Interviewer: Our target is the bacterial small ribosomal subunit protein uS11, and the binder covers a surface made of its strands, an adjoining loop and the edge of a helix.

The target sequence is MGEQKVKTIEGAPDSKSQTKGSGGKRAKRKVPQGRIYVQSTYNNTIITVTDPAGQVLGWGSAGLTGFKGSKKSTPYAAQRTMEETMGKLKNLEIKQVDVYIKGVGSGRDSAIRALQSAGVEVMSIQDVTPIRHGGVRPKKVRRV

The starting 70-residue minibinder is PFEPTMSFDVDMTDEEIAREALRQFNENQRRFRREPPGASDEEVIEFTFAMMDAFERAMERLAARRAAQQ

A model of the two together, with the target as the first chain:
């Protein structure tokens, strides 16, 4: 029985101590791919930013950004709301996004342009706004 | 699945509403992920817009209450 070469506890398994200090070490999360949801109603523009799993990272609303009344649904309001929302999330270093749009507002293009101007690559755009299909034609004009 | 809900007190400032809305978004998201583990991508998208709708409805109710007091 010579020497037992049992010292093969090649350390490996000390997979204990996985207690990552949640304090301090999680100061910054990077989200290189994210999702952006733009909901444009005639009363407001709301923008929500999530990670690919759908966790909300940040959001913005034209009403809470300082626009009032009908100005909340204008192209300019949408642009400003996107700029503020993305500015608050700059530390996440979002590089690529998929965009989902819902609603019939005039600010959809402006919000997307603001996003691109911030240096974020738009990988896809899906418009989930309800679409009229099988349009109902008006009746013929009546005649006396 | 379930419908997200949101509500705000009539005496909250806009700044408090903004912080509270994010908290409520995250709470609704945590419930959504637990209740149907493995939700499809389409379900996640639909739920996210449902949360945004819930926020707008909550703000409409809040505005109506504020107008009745002001």
């Amino acid at each position: 029985m010579g020497e037992q070469k049992v010292k093969t506890i090649e350390g490996a398994p000390d997979s204990k101590s996985q207690t990552k200090g949640s304090g301090g070490k999680r100061a910054k999360r990077k989200v290189p791919q994210g999702r952006i949801y733009v909901q444009s109603t005639y009363n407001n523009t709301i923008i929500t930013v999530t990670d690919p799993a759908g966790q909300v990272l940040g959001w913005g609303s034209a009403g809470l950004t300082g626009f009032k009344g009908s100005k909340k649904s204008t192209p300019y309001a949408a642009q400003r709301t996107m700029e503020e929302t993305m500015g608050k999330l700059k530390n996440l270093e979002i590089k690529q996004v998929d965009v989902y749009i819902k609603g019939v507002g005039s600010g959809r293009d402006s919000a997307i342009r603001a996003l691109q101007s911030a240096g974020v690559e738009v990988m896809s755009i899906q418009d989930v706004t309800p679409i009229r299909h099988g349009g109902v034609r008006p009746k013929k004009v009546r005649r006396v | 699945p379930f419908e997200p809900t949101m509500s705000f007190d009539v005496d909250m400032t806009d700044e408090e509403i903004a912080r509270e809305a994010l908290r409520q978004f995250n709470e609704n998201q945590r419930r959504f992920r637990r209740e149907p583990p493995g939700a499809s991508d389409e379900e996640v998208i639909e739920f996210t817009f449902a949360m945004m709708d819930a926020f707008e409805r909550a703000m409409e109710r809040l505005a109506a209450r504020r107008a009745a007091q002001q």

Designer: Two binder helices lie across that surface. All structures and binding effects here are computational predictions, with none measured in a laboratory.

Interviewer: Take M to I at position 51, where the binder's methionine grazes target V56. Is predicted binding better or worse?

Designer: About equal. Isoleucine makes no lasting contact, and binder F25 shifts from target W59 to T48. The starting design remains the parent sequence, which changes only when a mutation improves on it.

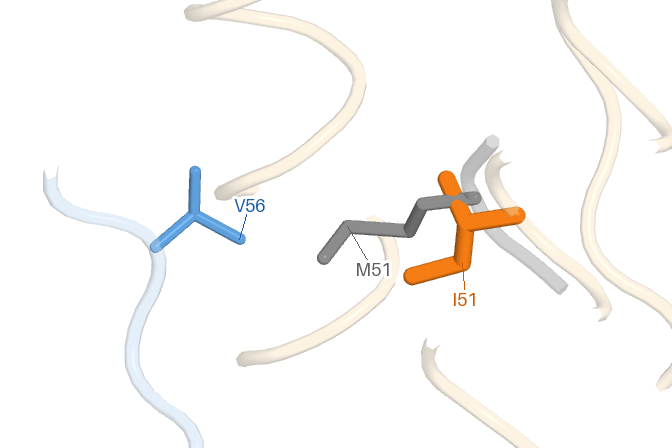
M to I at position 51 near target V56, with the old side chain gray, the new one orange and target residues blue. In every panel, a dashed line is a polar contact in that particular model; the discussion ignores those that don't recur across predictions.

Interviewer: Binder F49 rests against target Y37, Q39, Y100, I101, K102 and V128. If I introduce F to Q there, does binding go down?

Designer: Yes, predicted binding drops sharply. No reliable bound arrangement emerges, probably because polar glutamine cannot replace a broad, hydrophobic ring in this site.

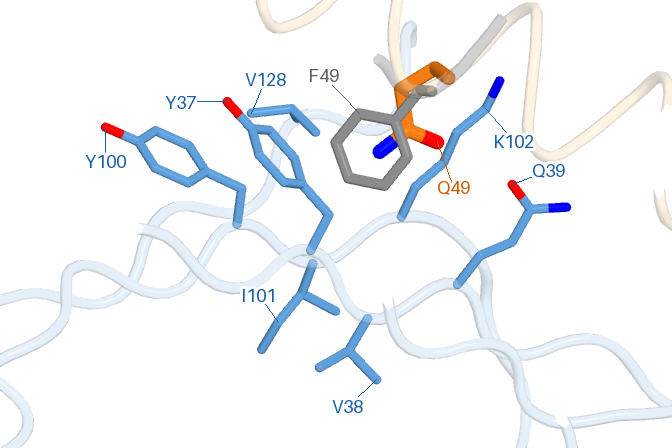
F to Q at position 49, with target Y37, Q39, Y100, K102 and V128.

Interviewer: Binder R33 hydrogen-bonds to the backbone of target A53. Does binding rise after R to E at position 33?

Designer: No, it is predicted to stay flat. Glutamate loses the bond, which apparently contributes little.

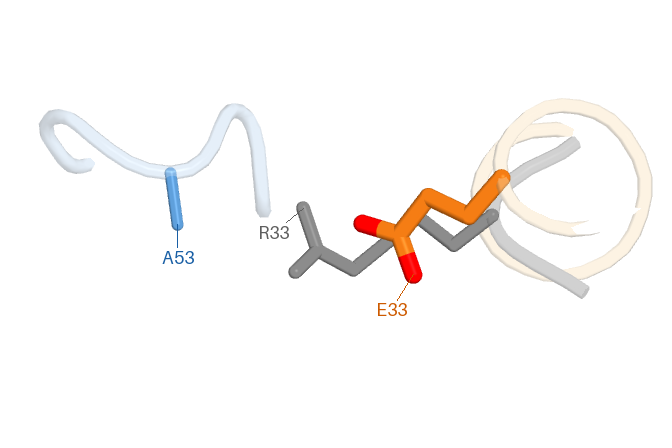
R to E at position 33, near target A53.

Interviewer: Binder E56 hydrogen-bonds to target T41 and touches I46. Does E to Q at position 56 weaken or strengthen the association?

Designer: Neither, in the prediction. Glutamine bonds to target N44 instead, perhaps an even trade.

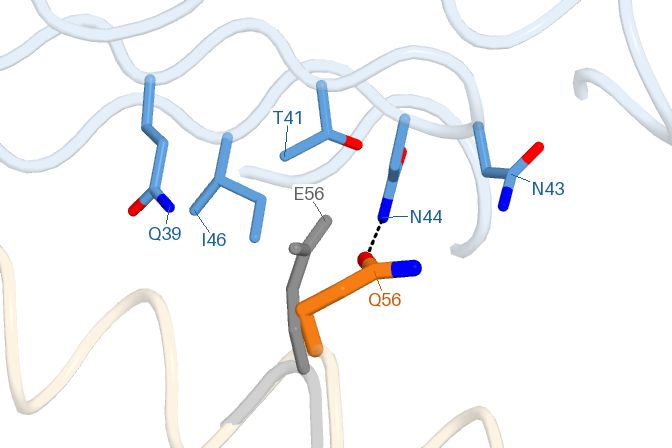
E to Q at position 56, with target T41, N44 and I46.

Interviewer: Is E to K at position 56, replacing those same contacts, a predicted improvement?

Designer: No, roughly equal. Lysine only brushes target T41 and I46. Even charge reversal is tolerated, so the acid seems dispensable.

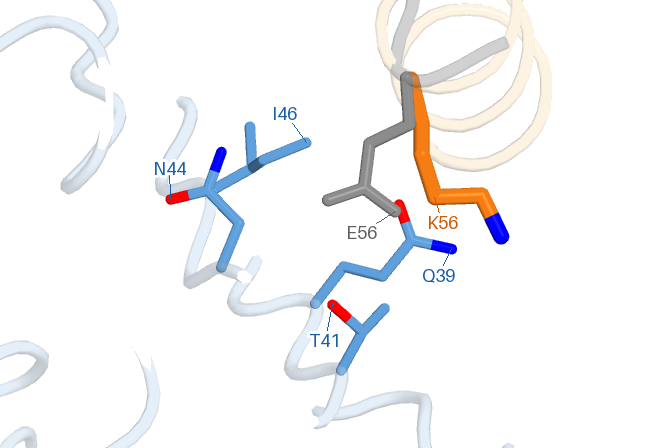
E to K at position 56, with target T41, N44 and I46.

Interviewer: Binder I45 lies against target Y37 and Y100. Tell me how I to W at position 45 compares with the parent sequence.

Designer: Predicted binding is about equal. Tryptophan also reaches target V128, and binder N26 bonds to the target's V56 backbone, but these additions bring no clear gain.

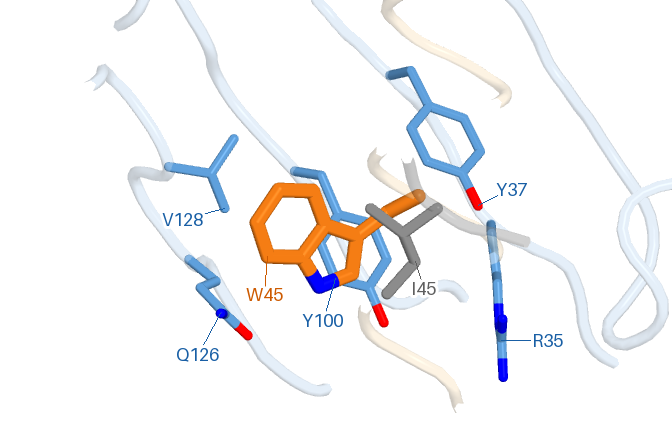
I to W at position 45, with target Y37, Y100 and V128.

Interviewer: The binder's T48 touches target Y37. With T to I at position 48, does binding fall?

Designer: No, it holds steady in the model. Isoleucine keeps Y37 and adds the target's own T48, suggesting that the binder's hydroxyl is unnecessary here.

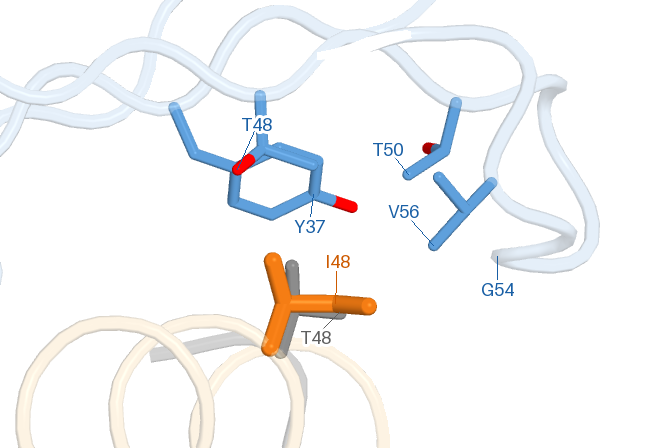
T to I at position 48, with target Y37 and T48.

Interviewer: Binder D41 forms a salt bridge with target R35. Does binding rise after D to E at position 41?

Designer: No, the prediction stays flat. The longer acid keeps the bridge, so either length appears to serve.

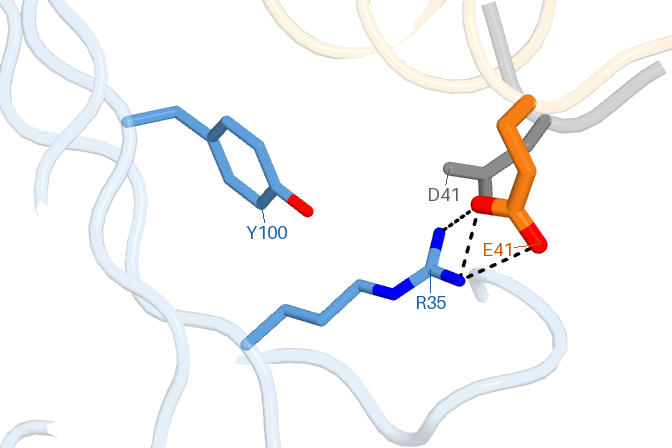
D to E at position 41, with target R35 and Y100.

Interviewer: Binder A18 just skims target W59 and L64. Does A to G at position 18 weaken or strengthen the association?

Designer: Neither is predicted. Glycine's backbone hydrogen-bonds to W59, while binder Q29 loses contact with target Q55. The alanine methyl probably adds little.

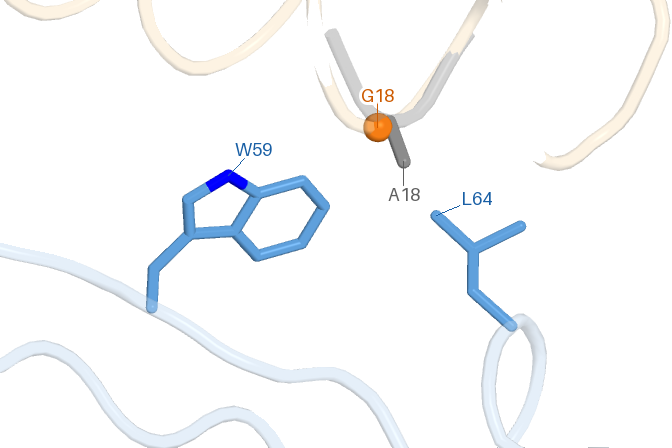
A to G at position 18, with target W59 and L64.

Interviewer: Binder Q29 bonds to the backbone of target G54 and touches Q55. Is Q to L at position 29 an improvement?

Designer: No, roughly equal by prediction. Leucine rests on G54 without the bond. Binder N26 engages target V56 while binder F55 leaves target I46, so gains and losses may cancel.

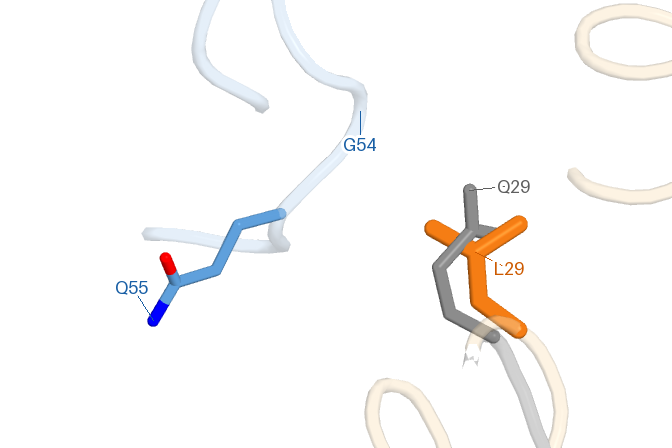
Q to L at position 29, with target G54 and Q55 and the old binder overlaid on the new pose.

Interviewer: Binder A21 sits against target W59. Is A to V at position 21 better or worse?

Designer: Neither; computed binding looks about equal. Valine meets the same ring and finds no further partner.

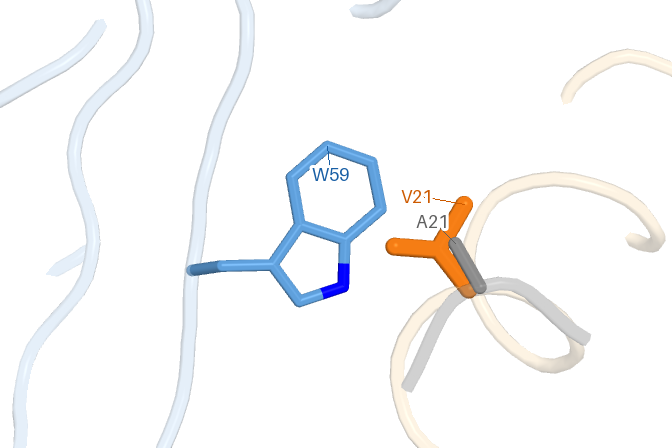
A to V at position 21, beside target W59.

Interviewer: D11, in a binder loop, has no stable target contact. If I introduce D to G there, does binding go down?

Designer: No, it is expected to hold steady. Glycine stays clear of the target too.

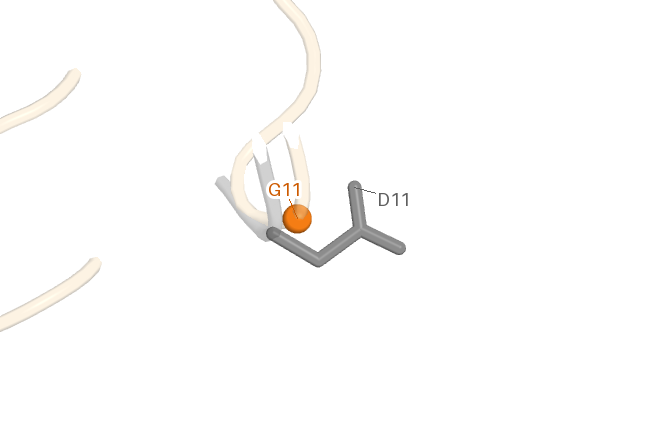
D to G at position 11, with no target residue close enough to show.

Interviewer: E60, on the binder's second helix, also lacks a lasting contact. Does binding rise after E to L at position 60?

Designer: No, predicted binding stays flat. Leucine finds no partner. Binder Q29 and E56 stop touching target Q55 and I46, respectively, at no evident cost.

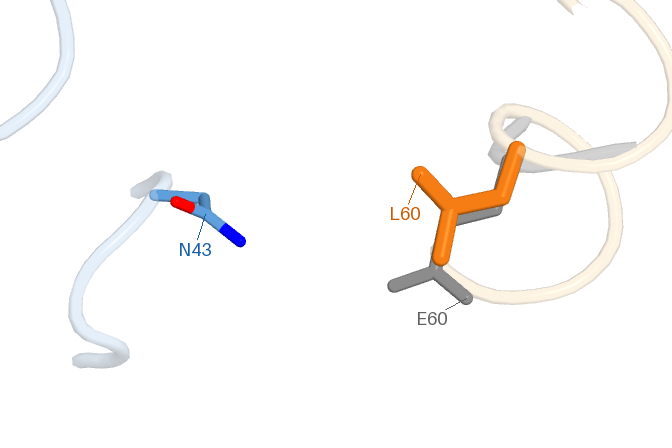
E to L at position 60, near target N43.

Interviewer: Back to binder A18, skimming target W59 and L64. Does A to M at position 18 weaken or strengthen the association?

Designer: It strengthens the predicted association, and this becomes the parent sequence. Methionine nestles against both residues, and its backbone bonds to W59. Binder N26 engages target V56, while binder Q29 loses target Q55 and binder E56 loses target T41. Glycine makes a backbone bond to W59 too, without benefit, so the long hydrophobic side chain is the likelier cause.

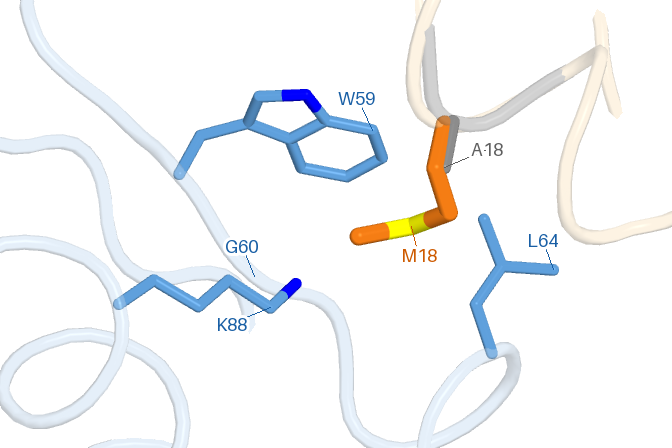
A to M at position 18, with target W59 and L64 and the old binder overlaid on the new pose.

Interviewer: With M18 in place, binder E56 bonds to target N44 and touches I46. Is E to Q at position 56 an improvement now?

Designer: No, the prediction is roughly equal again. Glutamine keeps the N44 bond, which needs no charge, though it leaves I46 and binder F55 leaves target L64. E56 stays.

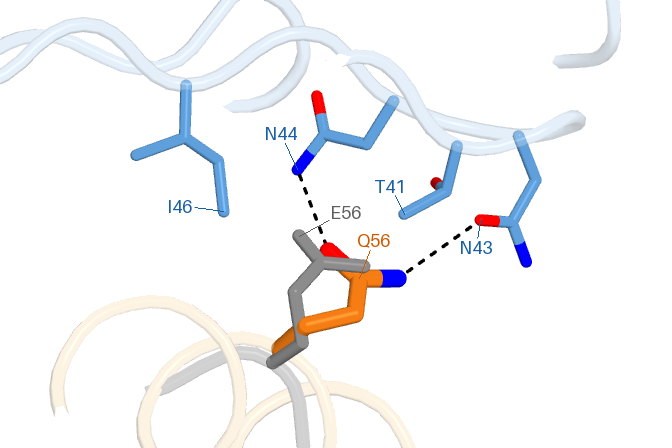
E to Q at position 56 in the M18 binder, with target N44 and I46.

Interviewer: Binder F49 still spans target Y37, Q39, Y100, I101, K102 and V128. Does F to V at position 49 leave binding better or worse?

Designer: Worse, the model says, so F49 stays. Valine retains only Y37, K102 and V128. On the binder's first helix, M18 and N26 lose hydrogen bonds and L22 leaves target W59. Together with the glutamine result, this suggests the site needs both bulk and hydrophobicity.

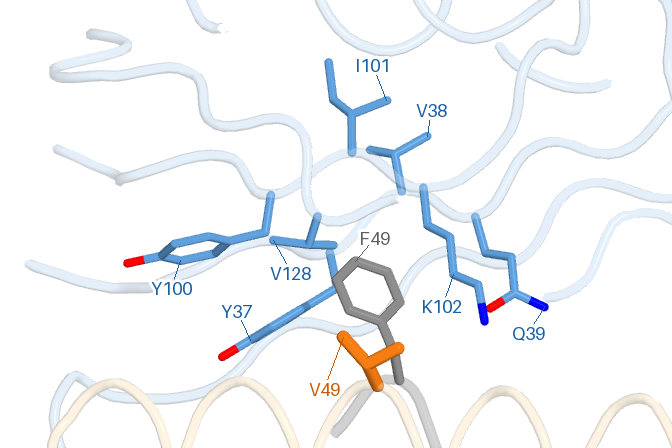
F to V at position 49, with target Y37, Q39, Y100, K102 and V128.

Interviewer: Binder Q29 now touches just target G54. If I introduce Q to F at position 29, does binding go down?

Designer: No, predicted binding goes up, and the mutation is kept. Phenylalanine covers G54 and Q55, although binder N26 packs less against target V56. A flat ring may suit the exposed backbone at a glycine. Leucine's lack of benefit fits that idea, though that step uses the earlier parent sequence.

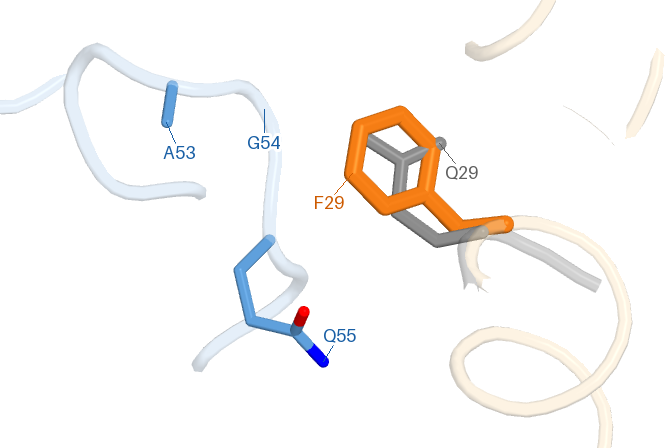
Q to F at position 29, with target A53, G54 and Q55.

Interviewer: Which design comes out best overall?

Designer: The one combining A to M at position 18 with Q to F at position 29. Its modelled interface is confident, and it is predicted to bind far better than the start.

Its sequence is PFEPTMSFDVDMTDEEIMREALRQFNENFRRFRREPPGASDEEVIEFTFAMMDAFERAMERLAARRAAQQ

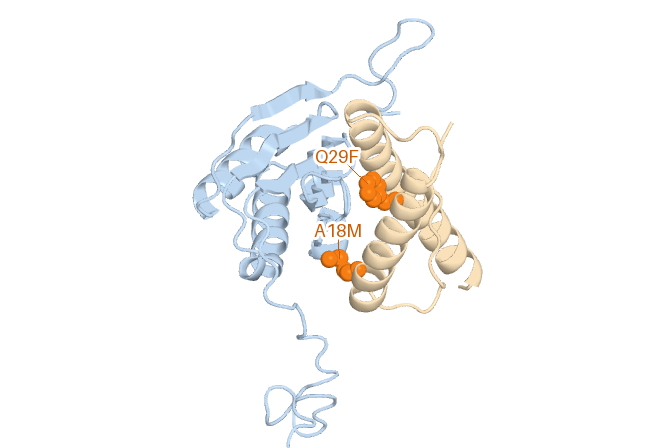
The whole final complex, with the target pale blue, the binder pale orange and the changed side chains as orange spheres.

Interviewer: What does this target want from a binder?

Designer: The predictions favor large hydrophobic side chains in particular places: phenylalanine at binder position 49 against the strands around target Y37 and Y100, methionine at 18 against target W59 and L64, and phenylalanine at 29 over target G54 and Q55. Binder L22, F25, M52 and F55 also line the interface, and binder D53 pairs with target K102, but no step tests them.

The polar positions tried look more forgiving. Either acid at binder position 41 pairs with target R35, and positions 33 and 56 tolerate charge reversal. Added bulk at 21, 45 or 48 brings no predicted gain, nor do the changes at 11, 51 and 60, which have little or no target contact. Above all, the predictions argue against a smaller or polar side chain at position 49.